The target was a thermonuclease family protein from Shewanella.

Target sequence: MITGAHAVDSGIITVKKVVSVYDGDTFRAILPNETKDQKIRVRGVDTPEIKGQCSYEKDAALRARDFTKSLLMNAKVIQLSDVGEEKYHRVLAKVTIDGVDLANTLISEGLGRQWKGRRESWCVPVTH

Starting binder sequence: QFEGLSEDEIRELIEDTPIRIAELNRLKEDFPDLSPRFRAHIDSMIENLRAELRELERRLAAMQ

Backbone model:
């Protein structure tokens, strides 16, 4: 996908400042040439919701949020790529933290699930 | 690099950097089962912050 000025340039955005972290896959940040923050949704992953339906989901959401927050707030460089638009003024993007993909990290550490086009319940976990 | 920073800006970074290091160490405590590769990544982030702190301290001393 071409997100930059021409075909050989992918268009990478370096985050200026992380403002807040809502949950494991959603945070607010100030991007270049902007004065107000933008809501960033991490492409490719779904993490449990803070206001989940069961205690397991709520506890898992807090763990995922704390993990994502620790990385974002203490990173040297945070980059967005494959940038798209979502409803409700959200920016959908691939997020790398010091060169490491956040979505893949969340999934490999058991804090999120690969996003496959719909949200699966965290209160009826996949068996096995 | 830290070129062009005022003495006050350097002092602020010296105060903040140990807090950031402590937060990353807490991450390792809170997630004791991190994969070895990802744990090494966190250690690299900490080491970069430690190096930055030493350079900030050298710059501050040079201003005194």
């Amino acid at each position: 996908m071409i997100t930059g000025a021409h075909a050989v340039d992918s268009g990478i955005i370096t985050v200026k400042k992380v403002v807040s972290v809502y949950d494991g896959d959603t945070f607010r940040a100030i991007l270049p040439n902007e004065t107000k923050d933008q809501k960033i949704r991490v492409r490719g992953v779904d993490t449990p919701e803070i206001k989940g339906q069961c205690s397991y989901e709520k506890d898992a959401a807090l763990r995922a949020r704390d993990f994502t927050k620790s990385l974002l707030m203490n990173a040297k460089v945070i980059q967005l790529s494959d940038v798209g638009e979502e409803k409700y003024h959200r920016v959908l993007a691939k997020v790398t933290i010091d060169g490491v993909d956040l979505a893949n990290t969340l999934i490999s550490e058991g804090l999120g699930r690969q996003w496959k086009g719909r949200r699966e319940s965290w209160c009826v976990p996949v068996t096995h | 690099q830290f070129e062009g920073l005022s003495e006050d800006e350097i002092r602020e970074l010296i105060e903040d950097t140990p807090i950031r290091i402590a937060e990353l160490n807490r991450l390792k405590e809170d997630f004791p089962d991190l994969s070895p590769r990802f744990r090494a990544h966190i250690d690299s982030m900490i080491e970069n912050l430690r190096a930055e702190l030493r350079e900030l301290e050298r710059r501050l001393a040079a201003m005194q």

All structures and binding effects described here were computed, not measured.

The first mutant, R to K at position 20 with F to I at position 31, scored below the starting binder, which served as the initial baseline. Binder R20 had rested against target N74, and the loop residue F31 against target R63, F67 and L111. Isoleucine may have covered that patch less well than a ring, but the mutant had no reliable modelled pose, and the two effects could not be separated.

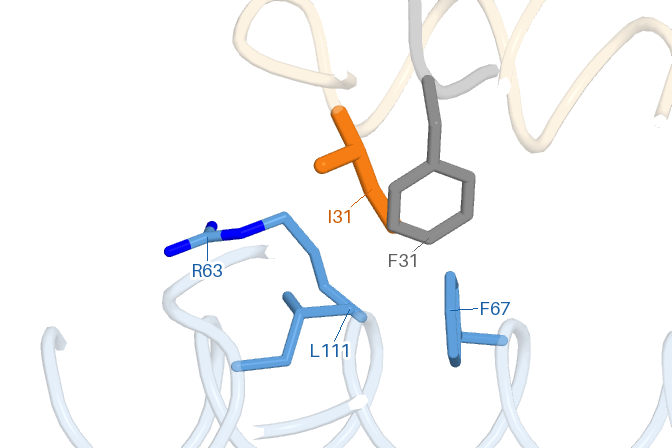
F to I at position 31 near target R63, F67 and L111, with the old side chain gray, the new one orange and target residues blue. In every panel, a dashed line is a polar contact in that particular model; the text follows the consensus of the predictions, so the two can differ.

Combining F to Y at position 31 with I to T at position 42 was expected to reduce affinity. Binder I42 had only grazed target L71. Both mutations introduced a hydroxyl near nonpolar target side chains, a possible cost, although the new contacts were uncertain.

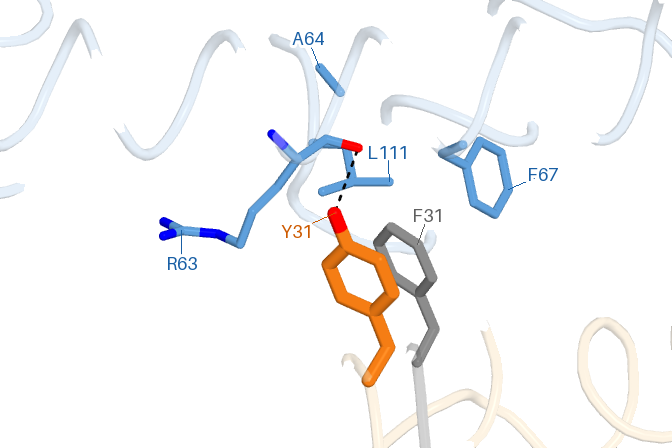
F to Y at position 31, with target R63, A64, F67 and L111.

The single mutation L to H at position 27 scored below the baseline. From the binder's first helix, L27 had packed against target F67, S70 and L71. The mutant could not be placed with confidence, and a polar imidazole probably suited this largely hydrophobic surface poorly.

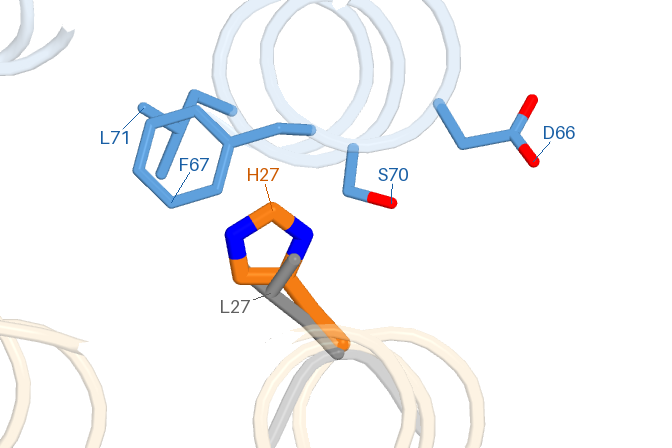
L to H at position 27, overlaid on the earlier pose, with target F67, S70 and L71.

Changing R to W at position 20 was expected to reduce affinity. The flexible arginine had lain against target N74, and a bulky, rigid indole may have been harder to accommodate there. No dependable pose was available to confirm this.

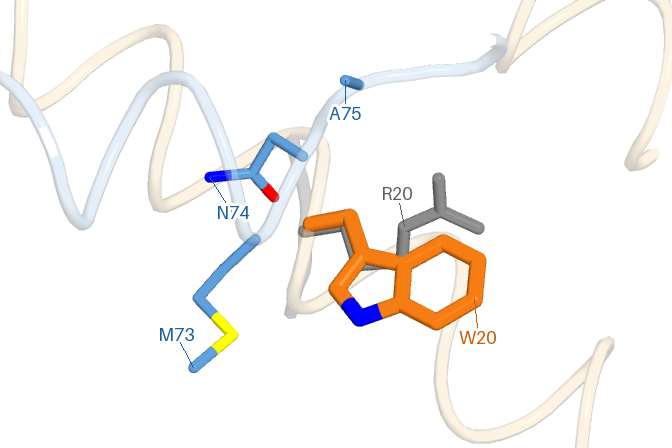
R to W at position 20, beside target M73, N74 and A75.

A mutant pairing L to H at position 27 with H to Y at position 41 scored far below the baseline. H41, in the binder's second helix, had contacted target D98 and V100. The drop exceeded that for H27 alone, suggesting an added cost from tyrosine, but the binding geometry was unresolved.

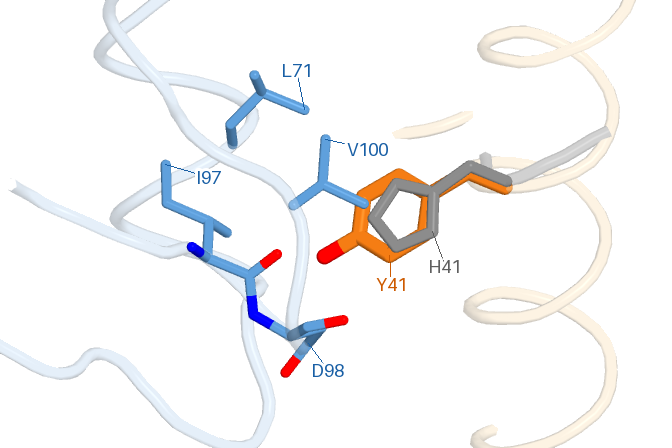
H to Y at position 41, overlaid on the earlier pose, with target I97, D98 and V100.

With M to H at position 45, the binder scored below the baseline. Methionine had packed against target A75, whose methyl side chain offers histidine no hydrogen-bonding partner. Loss of that nonpolar contact was a plausible cause, though the mutant's placement was uncertain.

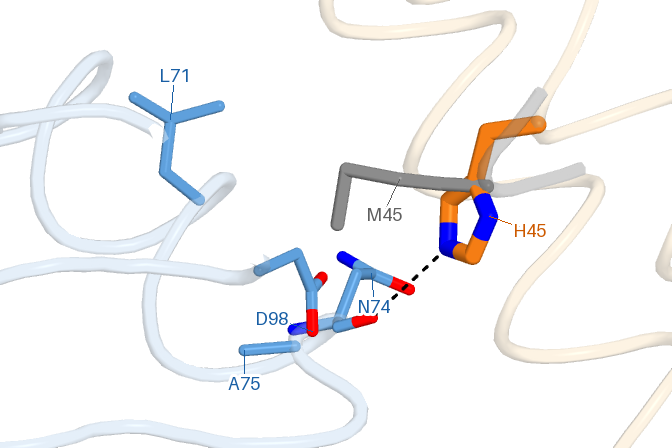
M to H at position 45, with target L71, N74, A75 and D98.

Together, L to G at position 34 and S to G at position 35 were expected to reduce affinity. In the binder's loop, L34 had packed against target F67 and E109, while S35 had hydrogen-bonded to target E109 through both backbone and side chain. Glycines removed both side chains and probably loosened the loop, and no clear pose emerged.

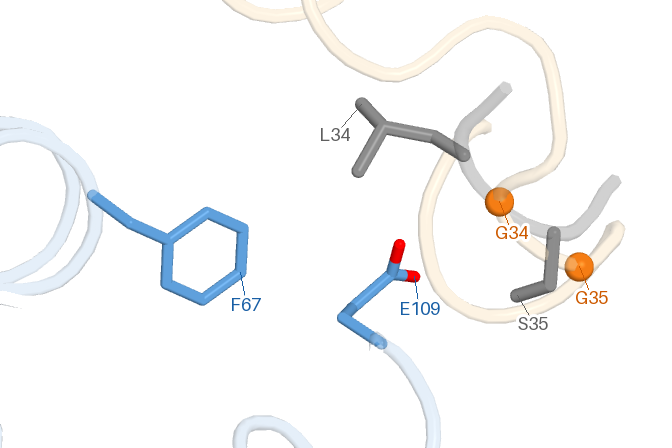
L to G at position 34 and S to G at position 35, with target F67 and E109.

The mutant carrying D to E at position 30 and L to E at position 34 scored below the baseline. Binder D30 had only brushed target R63, whereas the second mutation replaced a hydrophobic contact with an acid near target E109. Charge repulsion was possible, but the complex was not reliably modelled.

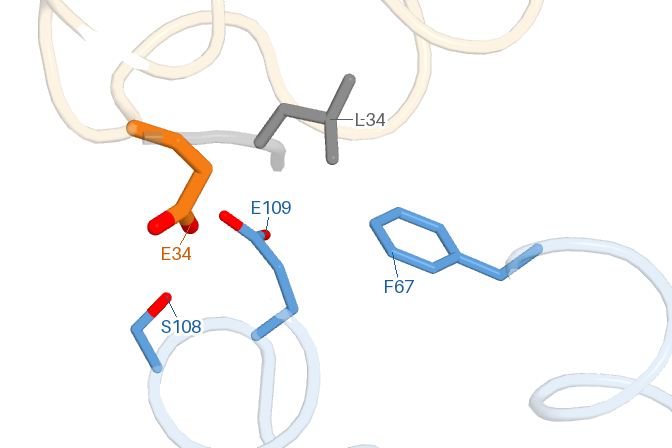
L to E at position 34, with target F67, S108 and E109.

Changing F to M at position 38 gave a mutant that scored far above the baseline and replaced it. Binder F38 had packed against target F67, L71 and T105. Methionine kept those partners and also reached target E109, suggesting that a flexible nonpolar chain fitted this site better than a rigid ring.

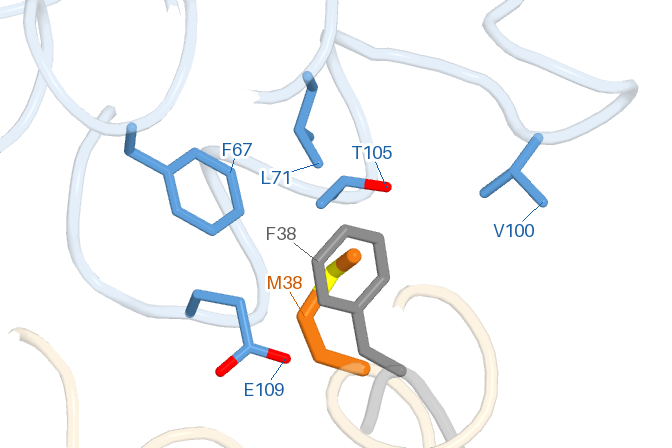
F to M at position 38, among target F67, L71, T105 and E109.

On the M38 baseline, L to H at position 27 was expected to reduce affinity greatly. Replacing the leucine that met target F67, S70 and L71 again left no trustworthy pose. The improvement at binder position 38 apparently did not relieve the need for hydrophobic packing here.

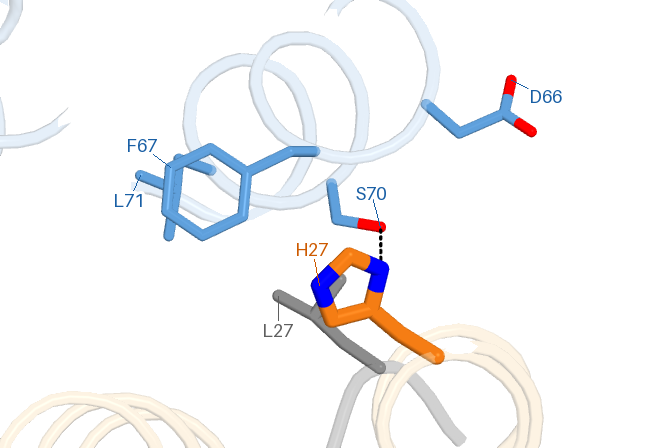
L to H at position 27, with target D66, F67, S70 and L71.

The combination of H to F at position 41 and E to D at position 52 scored above the baseline, and both were carried forward. In the M38 baseline, binder H41 had packed only against target V100, whereas F41 met target D98 as well. Binder D52 formed a salt bridge with target K76, which the longer glutamate had scarcely contacted. A backbone hydrogen bond also appeared between binder D30 and target R63. Neither mutation could be credited alone.

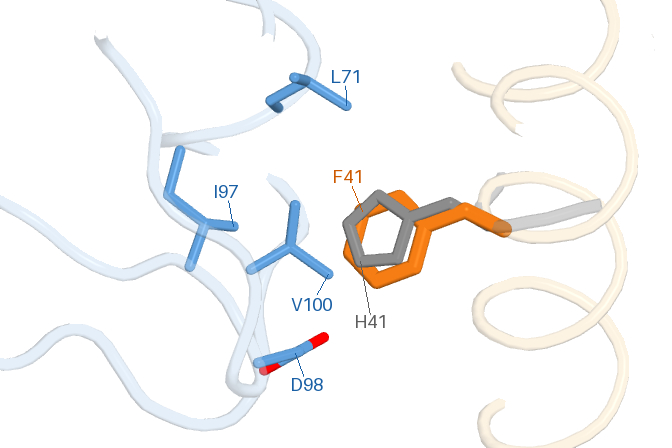
H to F at position 41, with target L71, I97, D98 and V100.

Introducing R to D at position 20 and M to K at position 38 was expected to reduce affinity sharply. The first reversed the charge beside target N74, and the second put a charge where methionine had met target F67, L71, T105 and E109. Burying lysine there would probably be costly, although the model gave no firm pose.

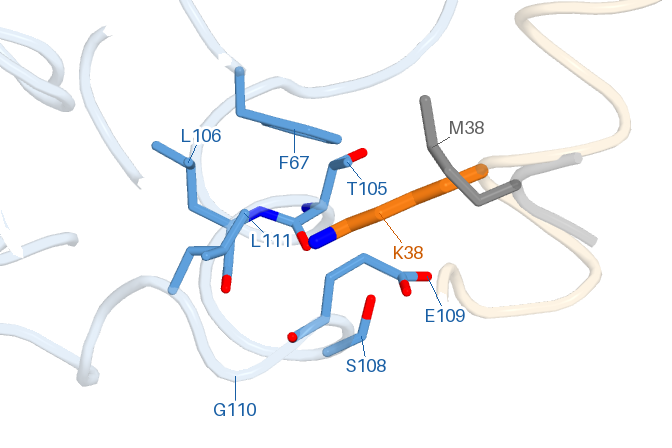
M to K at position 38, overlaid on the earlier pose, with target F67, T105, E109 and L111.

R to H at position 20 with E to G at position 23 was expected to enhance affinity, and this mutant became the baseline. Binder H20 kept the packing against target N74 and added hydrogen bonds to that residue and to the backbone of target M73. Binder position 23 exchanged its hydrogen bond to target N74 for a backbone hydrogen bond to target S70, perhaps because glycine allowed a closer approach. Elsewhere, binder F31 and L49 gained contacts with target D66 and K76, respectively, while binder D30 lost its bond to target R63. The share of each mutation was unknown.

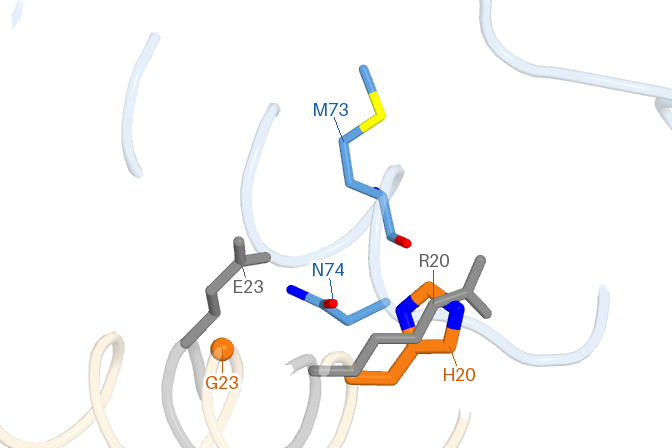
R to H at position 20 and E to G at position 23, with target M73 and N74.

The reversion F to H at position 41 scored about level with the baseline, so F41 was retained. Histidine preserved the packing against target D98 and V100 and hydrogen-bonded to the backbone of target I97, while binder M45 gained contact with target D98. Either ring appeared adequate in this background.

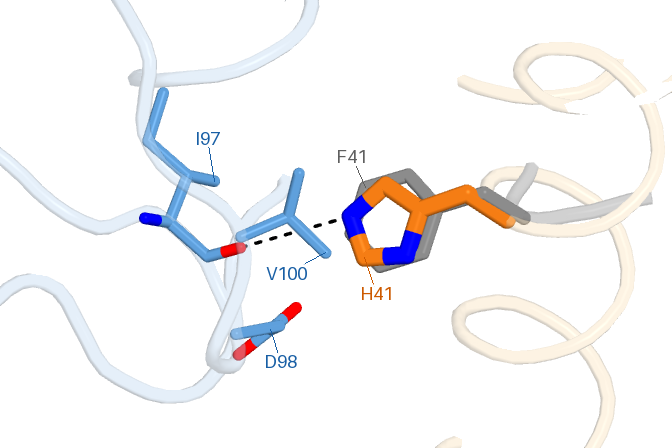
F to H at position 41, with target I97, D98 and V100.

A mutant with L to H at position 34 and L to A at position 49 scored far below the baseline. Binder L34 had lain against target F67 and E109, and binder L49 against target K76. Packing may have suffered at both ends of the interface, but the new arrangement could not be established.

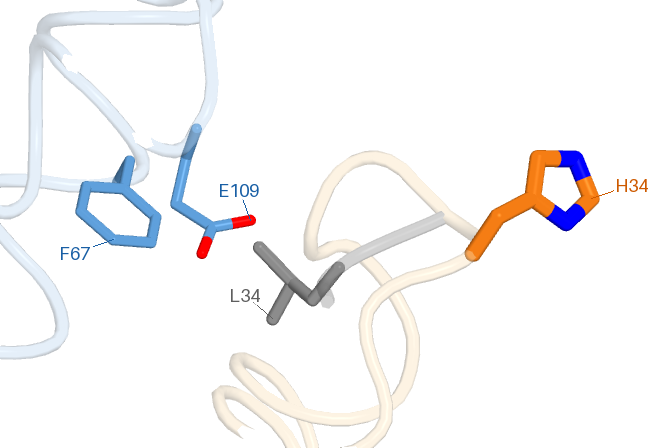
L to H at position 34, overlaid on the earlier pose, with target F67 and E109.

For F to E at position 31 with L to K at position 34, a large reduction in affinity was expected. Binder F31 had covered target R63, D66, F67 and L111, with binder L34 also resting on F67. The new charges could in principle have paired with target R63 and E109, yet no convincing pose formed, consistent with target F67 needing nonpolar neighbours.

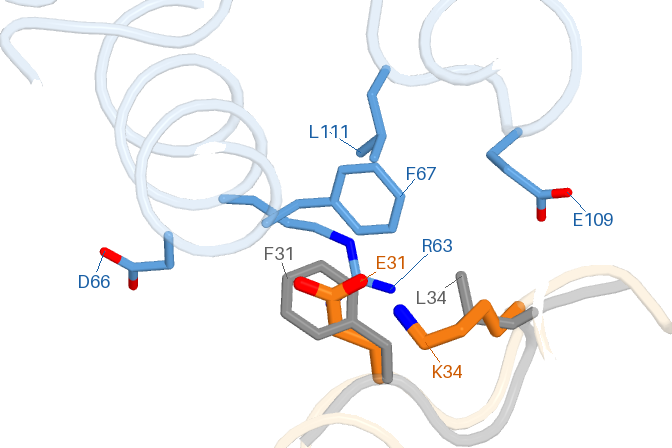
F to E at position 31 and L to K at position 34, overlaid on the earlier pose, with target R63, F67 and E109.

Q to R at position 1, combined with H to L at position 20, scored far below the baseline. Binder Q1 had made only marginal contact with target K76, and arginine brought a like charge close to it. Binder L20 lost the histidine's hydrogen bonds and merely skimmed target M73 and N74. Repulsion and lost polar contacts may both have contributed.

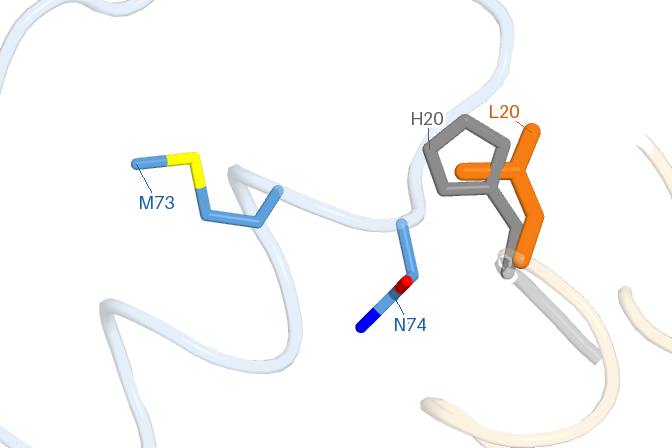
H to L at position 20, beside target M73 and N74.

The mutations L to S at position 24 and D to Y at position 52 were expected to reduce affinity substantially. Binder S24 hardly reached target N74, where leucine had packed, and binder Y52 lay against target K76 without the salt bridge. Binder M45 and L49 also lost their respective contacts with target A75 and K76, suggesting a wider loosening along this target loop.

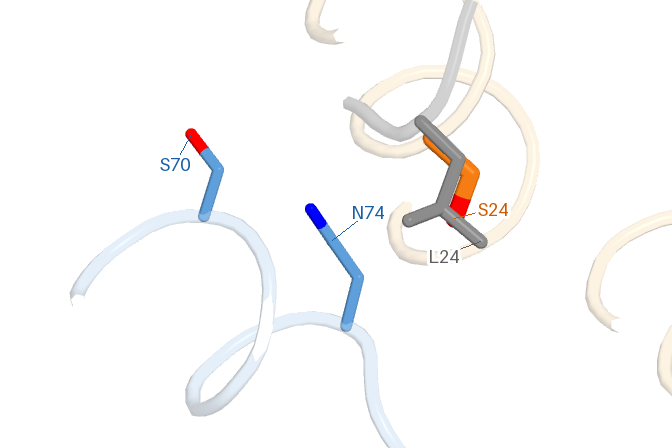
L to S at position 24, with target S70 and N74.

Changing M to I at position 38 left predicted affinity about the same, and M38 was kept. Isoleucine still packed against target T105 and E109, but no longer against F67 and L71. A new hydrogen bond from binder R37 to target S108, and contact between binder F41 and target I97, may have compensated.

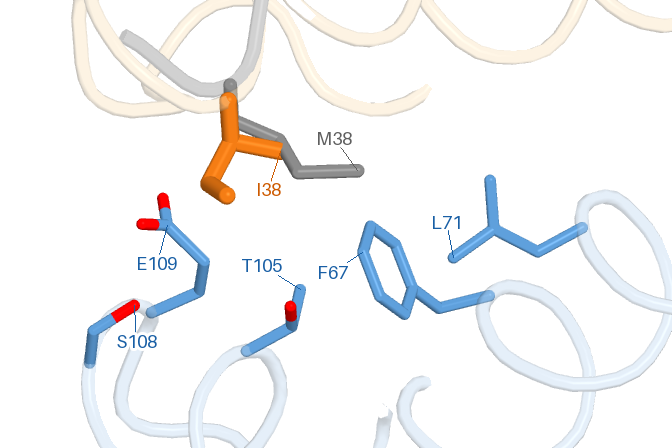
M to I at position 38, with target F67, L71, T105, S108 and E109.

The best design overall scored far above the starting binder and had a confidently predicted interface. It carried R to H at position 20, E to G at position 23, F to M at position 38, H to F at position 41 and E to D at position 52.

Final binder sequence: QFEGLSEDEIRELIEDTPIHIAGLNRLKEDFPDLSPRMRAFIDSMIENLRADLRELERRLAAMQ

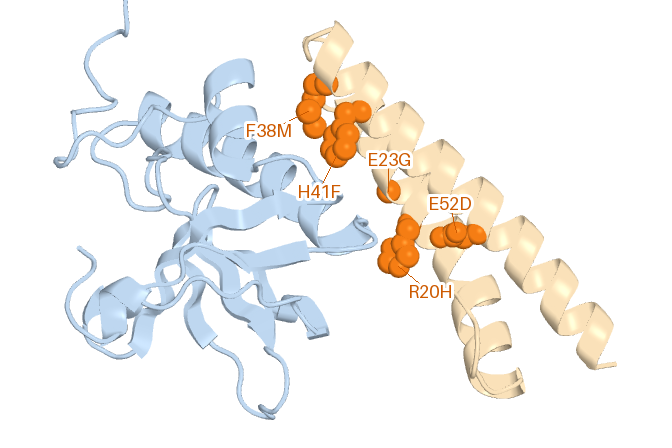
The final complex, with the target pale blue, the binder pale orange and side chains that differ from the start as orange spheres.

Against this target, the predictions favored hydrophobic coverage of the surface around target F67 and L71, supplied by binder L27, F31, L34, M38 and M45. Methionine in place of phenylalanine at position 38 gave the clearest single gain, and isoleucine later served about as well. Binder position 41 accepted phenylalanine or histidine against target D98 and V100. Around this core, the predictions favored binder H20 with G23, hydrogen-bonding to target M73, N74 and S70, along with binder L24 against target N74, binder S35 bonded to target E109, and binder D52 paired with target K76, although these were only changed in combinations. They disfavored histidine at binder positions 27 and 45 and tryptophan at 20, as well as mutants that placed charges at 31, 34 or 38, glycines at 34 and 35, or a positive charge near target K76.